# Minibinder replacements against a DNA gyrase/topoisomerase IV subunit A-like protein

The target is a DNA gyrase/topoisomerase IV subunit A-like protein from unclassified Rathayibacter, possibly just one domain of it.

Target sequence: MNDDEERHNLVALTEILNGYIRAIENPEKLFQVCANVSGGRDDERAAVAAAFEVSDVVANAILDLQVRRFTPRSIEQMRNELADYNRRLAELNRP

Starting binder: SPPTYRVFVFSKDGRIEAKYEQYEEGDNIVVKIYIKHEDRTITIPVVIDKENPNDYDYYVKEDGSDEYIPGSEQEDVEVFVVGERVIVVILD

Predicted complex (target, then binder):
């Protein structure tokens, strides 16, 4: 994996983790969006993407969240992962 | 012809060696990933819908087990399909 590929993958992972945190910090909003959506999987992704202002990839990841992710321990772990990915991205962006 | 997926594996300890194969099965593309980390082999079939790649499922089988566990029922591995890339994250 070259640096450009690693950068693109880390950006994608960072966007997913930020989406997770955004959704987990608004659990009532997430449940209301899910409970009120009609249609198929494309409609579900579109509703979550619009509600949280995220991409289809991130919306799909949010829809697959396990309830365990809403615990304080899991949120802290996600924040630590995010910090690590941002650190790695900063290292790749150094001249 | 169908896309060829590239597989990338991430962990907190750096990159992990992985091999993978891709084949078609009905309406799906299967990317079957074999990860060797320390003394363990982890097998991860990722089943991707040909018409909508956001519709995928994945399964995890660890060395010493005969069972594939749905990705939603375990916490050691996360898989994301992003464009024509399959990103695997090994969690502790």
């Amino acid at each position: 994996m070259n640096d450009d590929e690693e950068r693109h993958n880390l950006v994608a992972l960072t966007e997913i983790l930020n989406g997770y945190i955004r959704a987990i910090e608004n659990p009532e909003k997430l449940f209301q969006v899910c409970a009120n959506v009609s249609g198929g999987r494309d409609d579900e992704r579109a509703a979550v993407a619009a509600a949280f202002e995220v991409s289809d990839v991130v919306a799909n990841a949010i829809l697959d969240l396990q309830v365990r992710r809403f615990t304080p321990r899991s949120i802290e772990q996600m924040r630590n992962e995010l910090a690590d990915y941002n650190r790695r991205l900063a290292e790749l962006n150094r001249p | 012809s169908p896309p060829t997926y590239r597989v990338f594996v991430f962990s907190k300890d750096g990159r992990i060696e992985a091999k993978y194969e891709q084949y078609e099965e009905g309406d799906n593309i299967v990317v079957k990933i074999y990860i060797k980390h320390e003394d363990r082999t982890i097998t991860i079939p990722v089943v991707i819908d040909k018409e909508n790649p956001n519709d995928y499922d994945y399964y995890v089988k660890e060395d010493g087990s005969d069972e594939y566990i749905p990705g939603s029922e375990q916490e050691d591995v996360e898989v994301f399909v992003v464009g024509e890339r399959v990103i695997v994250v090994i969690l502790d």

All structures and outcomes here are computed predictions, plausible but untested by experiment.

## Mutant 1

What does replacing R with L at position 6, on the binder's first strand, do?

Result: Predicted binding is about the same, and the starting binder remains the current lead. Leucine gives up the salt bridge to target E5, while binder F80 gains contact with target Y20. The bridge appears dispensable.

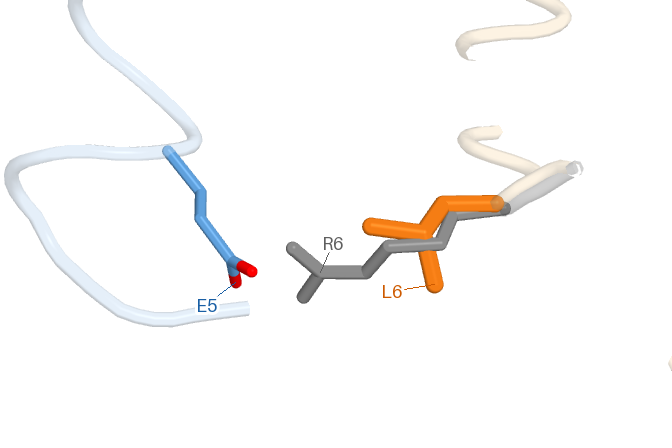
R to L at position 6 beside target E5, with the old side chain gray, the new one orange and target residues blue. Throughout, dashed lines are the polar contacts of just the one model drawn; the description keeps to bonds found in a majority of the models.

## Mutant 2

What follows from F to H at strand position 8 together with Q to H at loop position 74?

Result: The pair is predicted to impair binding severely and is dropped. In the current lead, F8 rests against target M1, E5 and N9, and Q74 makes a backbone hydrogen bond to target Q66. The mutant cannot be placed reliably on the target, and neither histidine can be singled out as the cause.

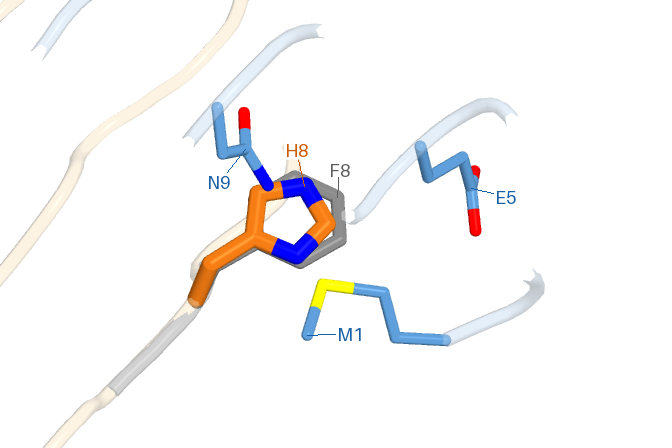
F to H at position 8, overlaid on the earlier pose, with target M1, E5 and N9.

## Mutant 3

How does the binder respond to S to T at loop position 11 and I to L at strand position 87?

Result: These replacements are predicted to improve binding greatly, and both enter the current lead. Binder S11 has a backbone hydrogen bond to target R88, which T11 only grazes here, although later models restore the bond. Binder L87 meets target N9 and L13 just as isoleucine does. Leucine's different branching may fit this helix better, but the contacts neither explain the gain nor assign it to one replacement.

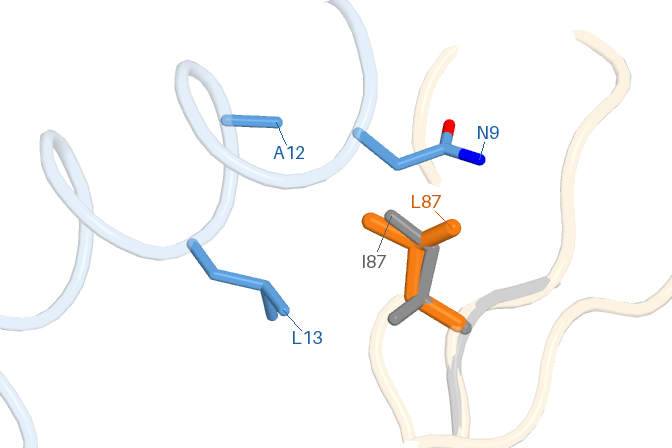
I to L at position 87, with target N9, A12 and L13.

## Mutant 4

What is the effect of E to W at loop position 75?

Result: Binding is predicted to hold steady, so E75 stays. Tryptophan loses the salt bridge to target R68 but still lies against that residue, and adds packing and a hydrogen bond with target Q66. The gains may offset the loss.

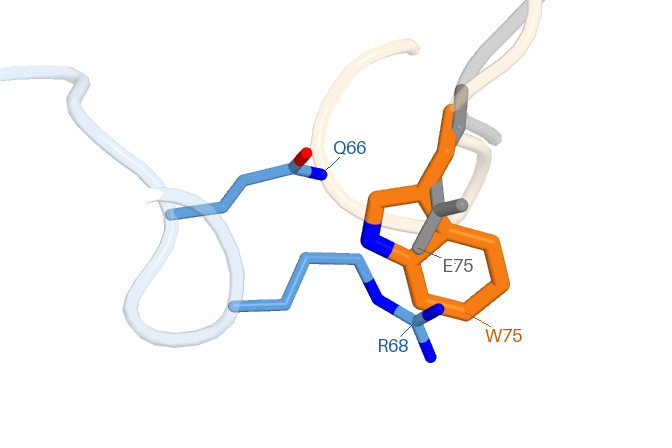
E to W at position 75, with target Q66 and R68.

## Mutant 5

How does N to L at loop position 54 fare?

Result: It is predicted to improve binding, and L54 joins the current lead. Leucine keeps asparagine's contact with target R45 and the backbone hydrogen bond to target N60, while extending the packing to target D56, V57 and N60. A nonpolar side chain probably suits the valine and the carbon portions of its polar neighbours.

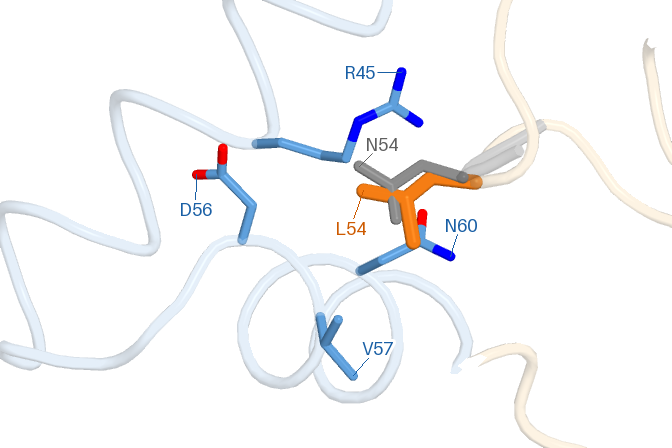
N to L at position 54, with target R45, D56, V57 and N60.

## Mutant 6

What happens with F to L at position 10, on the first strand?

Result: Little change in binding is predicted, and F10 is retained. Phenylalanine covers target N9, L10 and L13. The new leucine keeps only target L10 of these and also reaches target Y85 and R88. Binder F8 picks up target E6, L10 and L13, perhaps compensating for the missing ring.

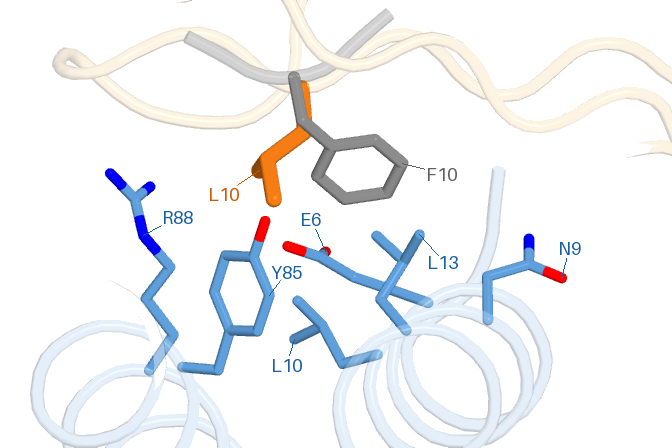
F to L at position 10, with target E6, N9, L10, L13, Y85 and R88.

## Mutant 7

What comes of T to S at loop position 11 combined with R to N at strand position 85?

Result: Predicted binding is sharply impaired, and neither replacement is kept. Binder T11 has a backbone hydrogen bond to target R88, while binder R85 lies along target H8 and hydrogen-bonds to target H8 and N9. Asparagine may be too short to do the same, but the mutant has no trustworthy placement, and the return to serine could also matter.

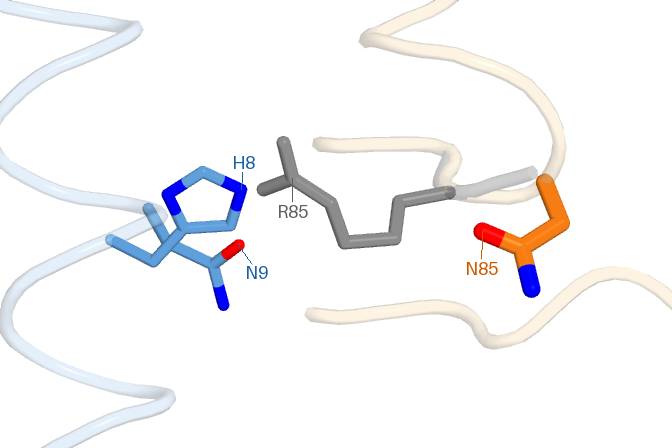
R to N at position 85, overlaid on the earlier pose, with target H8 and N9.

## Mutant 8

What do F to N at position 10 and Y to V at position 56, both on strands, do together?

Result: They are predicted to impair binding, so the current lead stands. Binder N10 keeps contact with target L13 and hydrogen-bonds to target R88, but loses target N9 and L10. Binder V56 gives up tyrosine's faint contact with target N60, and binder V82 gains target A12. Poorer cover of the target's leucines is a plausible cause, though the pairing leaves this open.

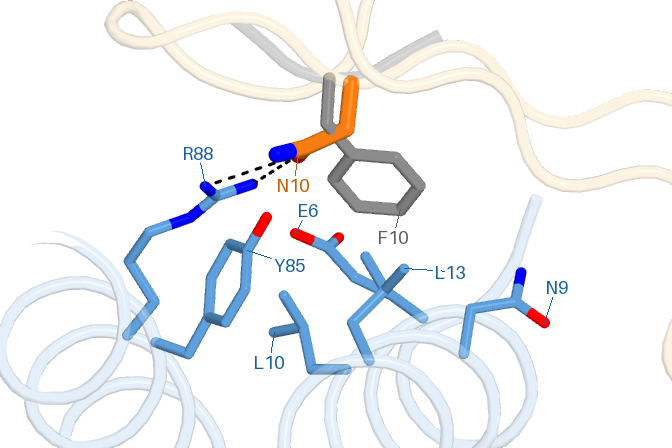
F to N at position 10, with target E6, N9, L10, L13, Y85 and R88.

## Mutant 9

How does F to Y at strand position 80 affect binding?

Result: One added hydroxyl is predicted to impair binding drastically, and F80 stays. Phenylalanine sits among target L13, I16, Y20 and A61, a largely hydrophobic patch. No reliable complex emerges with tyrosine. Its hydroxyl may lack room, or be buried without a hydrogen-bond partner.

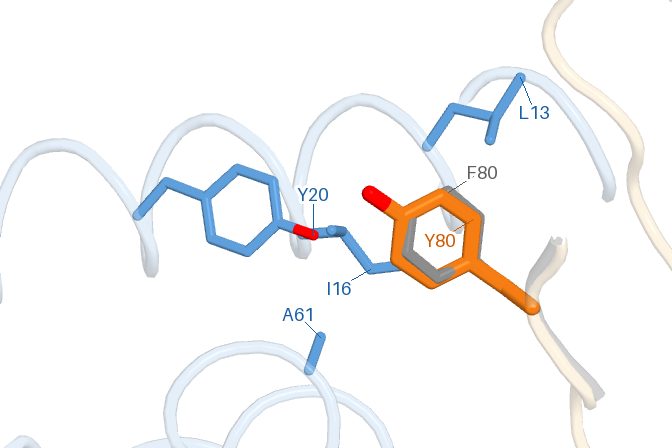
F to Y at position 80, overlaid on the earlier pose, with target L13, I16, Y20 and A61.

## Mutant 10

What does a charge reversal, E to K at loop position 75, do?

Result: Predicted binding is essentially unchanged, and the lysine is not adopted. The salt bridge to target R68 gives way to neighbouring positive charges, and binder V82 loses contact with target V57. Solvent and loop flexibility may soften the repulsion.

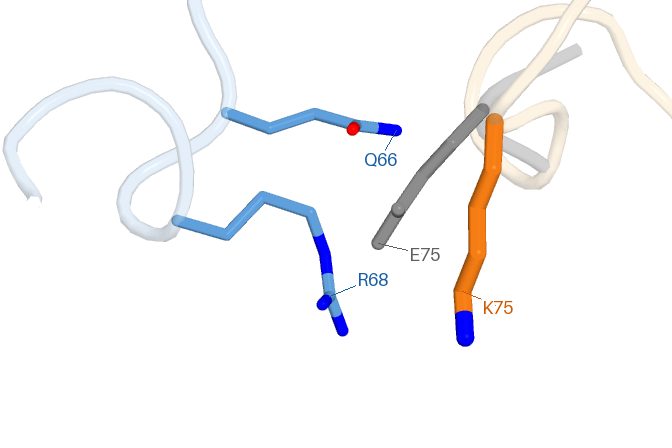
E to K at position 75, with target Q66 and R68.

## Mutant 11

How do G to D at loop position 14 and Y to L at strand position 56 fare?

Result: The mutant is predicted to bind much like the current lead, which stays. Both glycine and aspartate only brush target R88. Binder L56 drops a marginal contact with target N60, and binder V82 loses target V57. Both replaced positions seem peripheral.

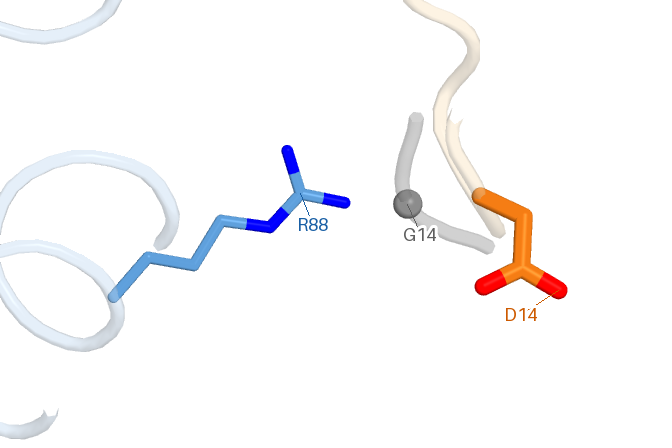
G to D at position 14, with target R88.

## Mutant 12

What follows from F to G at strand position 8 with D to Q at position 92, the binder's C terminus?

Result: No appreciable shift in binding is predicted, and neither is carried forward. Glycine scarcely reaches target M1 and N9, where the ring rests, and Q92 loses a slight contact with target Q77. Binder E78 also no longer sits near the like-charged target E81. The F8 ring appears optional, so its loss alone is unlikely to explain mutant 2.

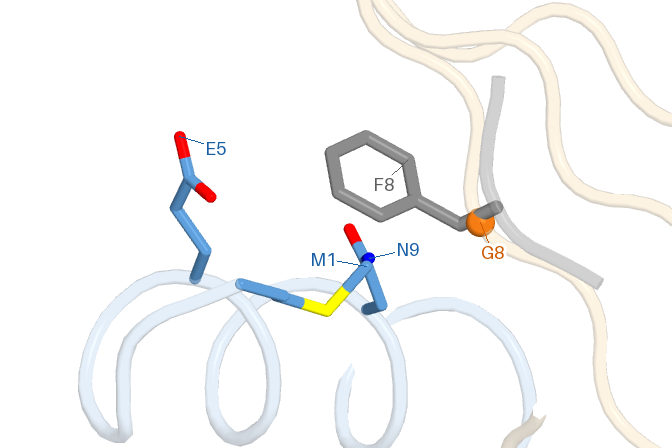
F to G at position 8, with target M1, E5 and N9.

## Mutant 13

What is the effect of F to K at strand position 10 plus S to A at loop position 72?

Result: The combination is predicted to impair binding heavily and is set aside. In the current lead, F10 covers target N9, L10 and L13, and S72 makes a backbone hydrogen bond to target Q66. The mutant's position on the target is uncertain. A charge against the leucines could be costly, but alanine may also alter the loop.

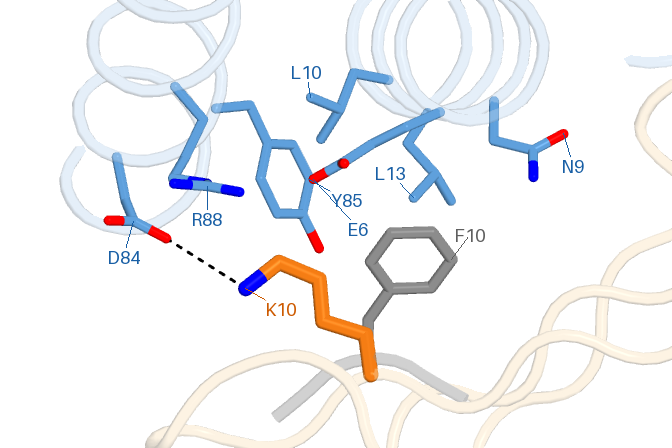
F to K at position 10, with target E6, N9, L10, L13, D84, Y85 and R88.

## Mutant 14

What happens with E to A at loop position 75?

Result: Modelled binding stays level, and the current lead is unchanged. Alanine loses the salt bridge and merely skims target Q66 and R68, while binder E78 is no longer close to target E81. With tryptophan, lysine and alanine all tolerated, this bridge probably contributes little.

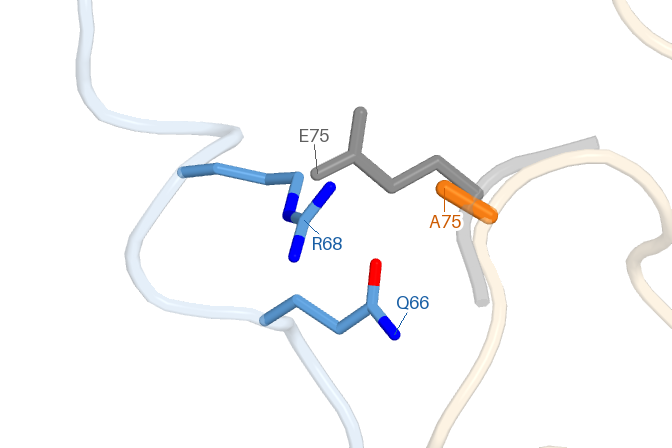
E to A at position 75, with target Q66 and R68.

## Mutant 15

How does the binder respond to K to R at loop position 12?

Result: The replacement is predicted to be neutral for binding, and K12 remains. Lysine has only a glancing contact with target R88, and arginine finds no lasting partner, which suggests that neither side chain does much here.

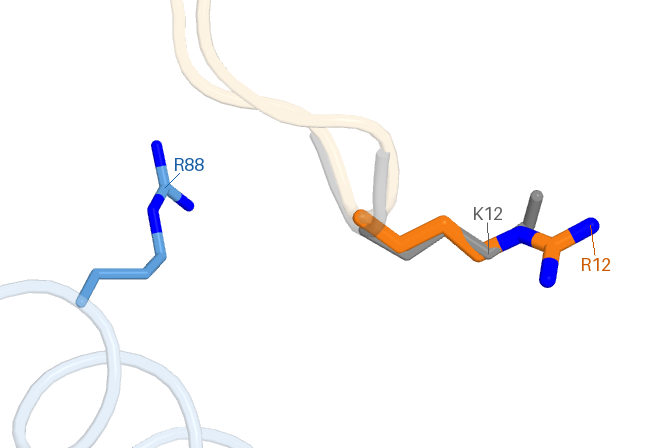
K to R at position 12, with target R88.

## Mutant 16

What comes of E to P at position 78 and F to H at position 80, on the same strand?

Result: Binding is predicted to be greatly impaired, and both are discarded. Binder E78 hydrogen-bonds to target Y20 and forms a salt bridge with target R69, despite lying near target E81. Binder F80 occupies the hydrophobic patch around target I16. The mutant yields no dependable complex. Proline could distort the strand and histidine could be too polar, but their effects cannot be separated.

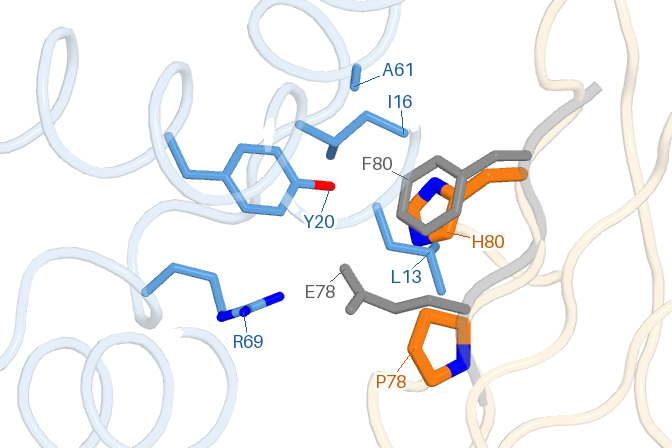
F to H at position 80 and E to P at position 78, overlaid on the earlier pose, with target L13, I16, Y20, A61 and R69.

## Mutant 17

How does F to Y at strand position 10 affect binding?

Result: Tyrosine is predicted to improve binding and enters the current lead. Its ring preserves the packing against target N9, L10 and L13 and adds target E6, with new hydrogen bonds to target E6 and N9. These polar partners may explain why a hydroxyl helps here but hurts at position 80.

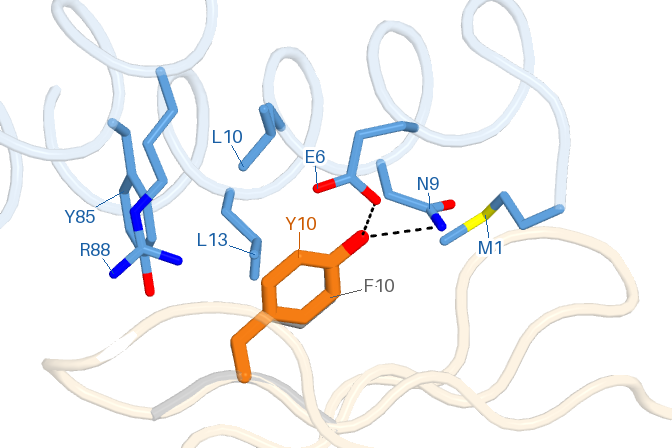
F to Y at position 10, with target M1, E6, N9, L10, L13, Y85 and R88.

## The final design and what the target wants

Mutant 17 is the best design overall, predicted to bind far better than the start through a confidently modelled interface. It carries F to Y at position 10, S to T at position 11, N to L at position 54 and I to L at position 87.

Final binder: SPPTYRVFVYTKDGRIEAKYEQYEEGDNIVVKIYIKHEDRTITIPVVIDKENPLDYDYYVKEDGSDEYIPGSEQEDVEVFVVGERVLVVILD

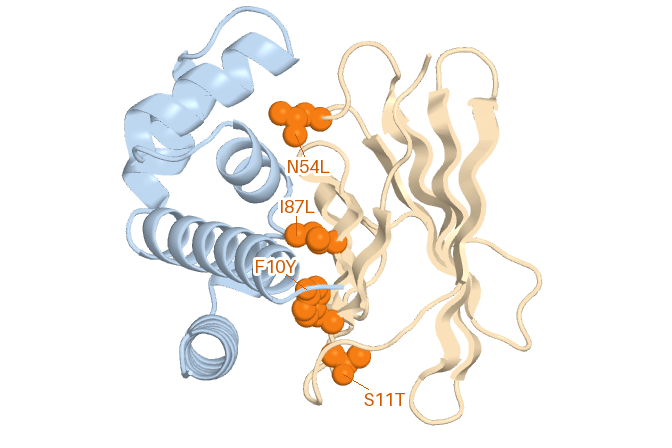
The final complex, with the target pale blue, the binder pale orange and side chains that differ from the start as orange spheres.

The predictions favor binder strands that cover the helical surface around target L13 using positions 10, 80, 87 and 89. Position 80 prefers phenylalanine to tyrosine. Position 10 accepts phenylalanine or leucine but does best with tyrosine, which combines packing with hydrogen bonds. In the loop facing target V57, leucine is favored at position 54. Binder T11 and L87 are supported as a pair.

The predictions argue against a hydroxyl on the ring at position 80. Paired replacements also suggest caution with asparagine or lysine at position 10, histidine at position 80, histidines at positions 8 and 74 together, and the loss of binder E78 or R85. The salt bridges from binder positions 6 and 75 appear expendable, while those from binder D55 to target R41 and R45 remain untested.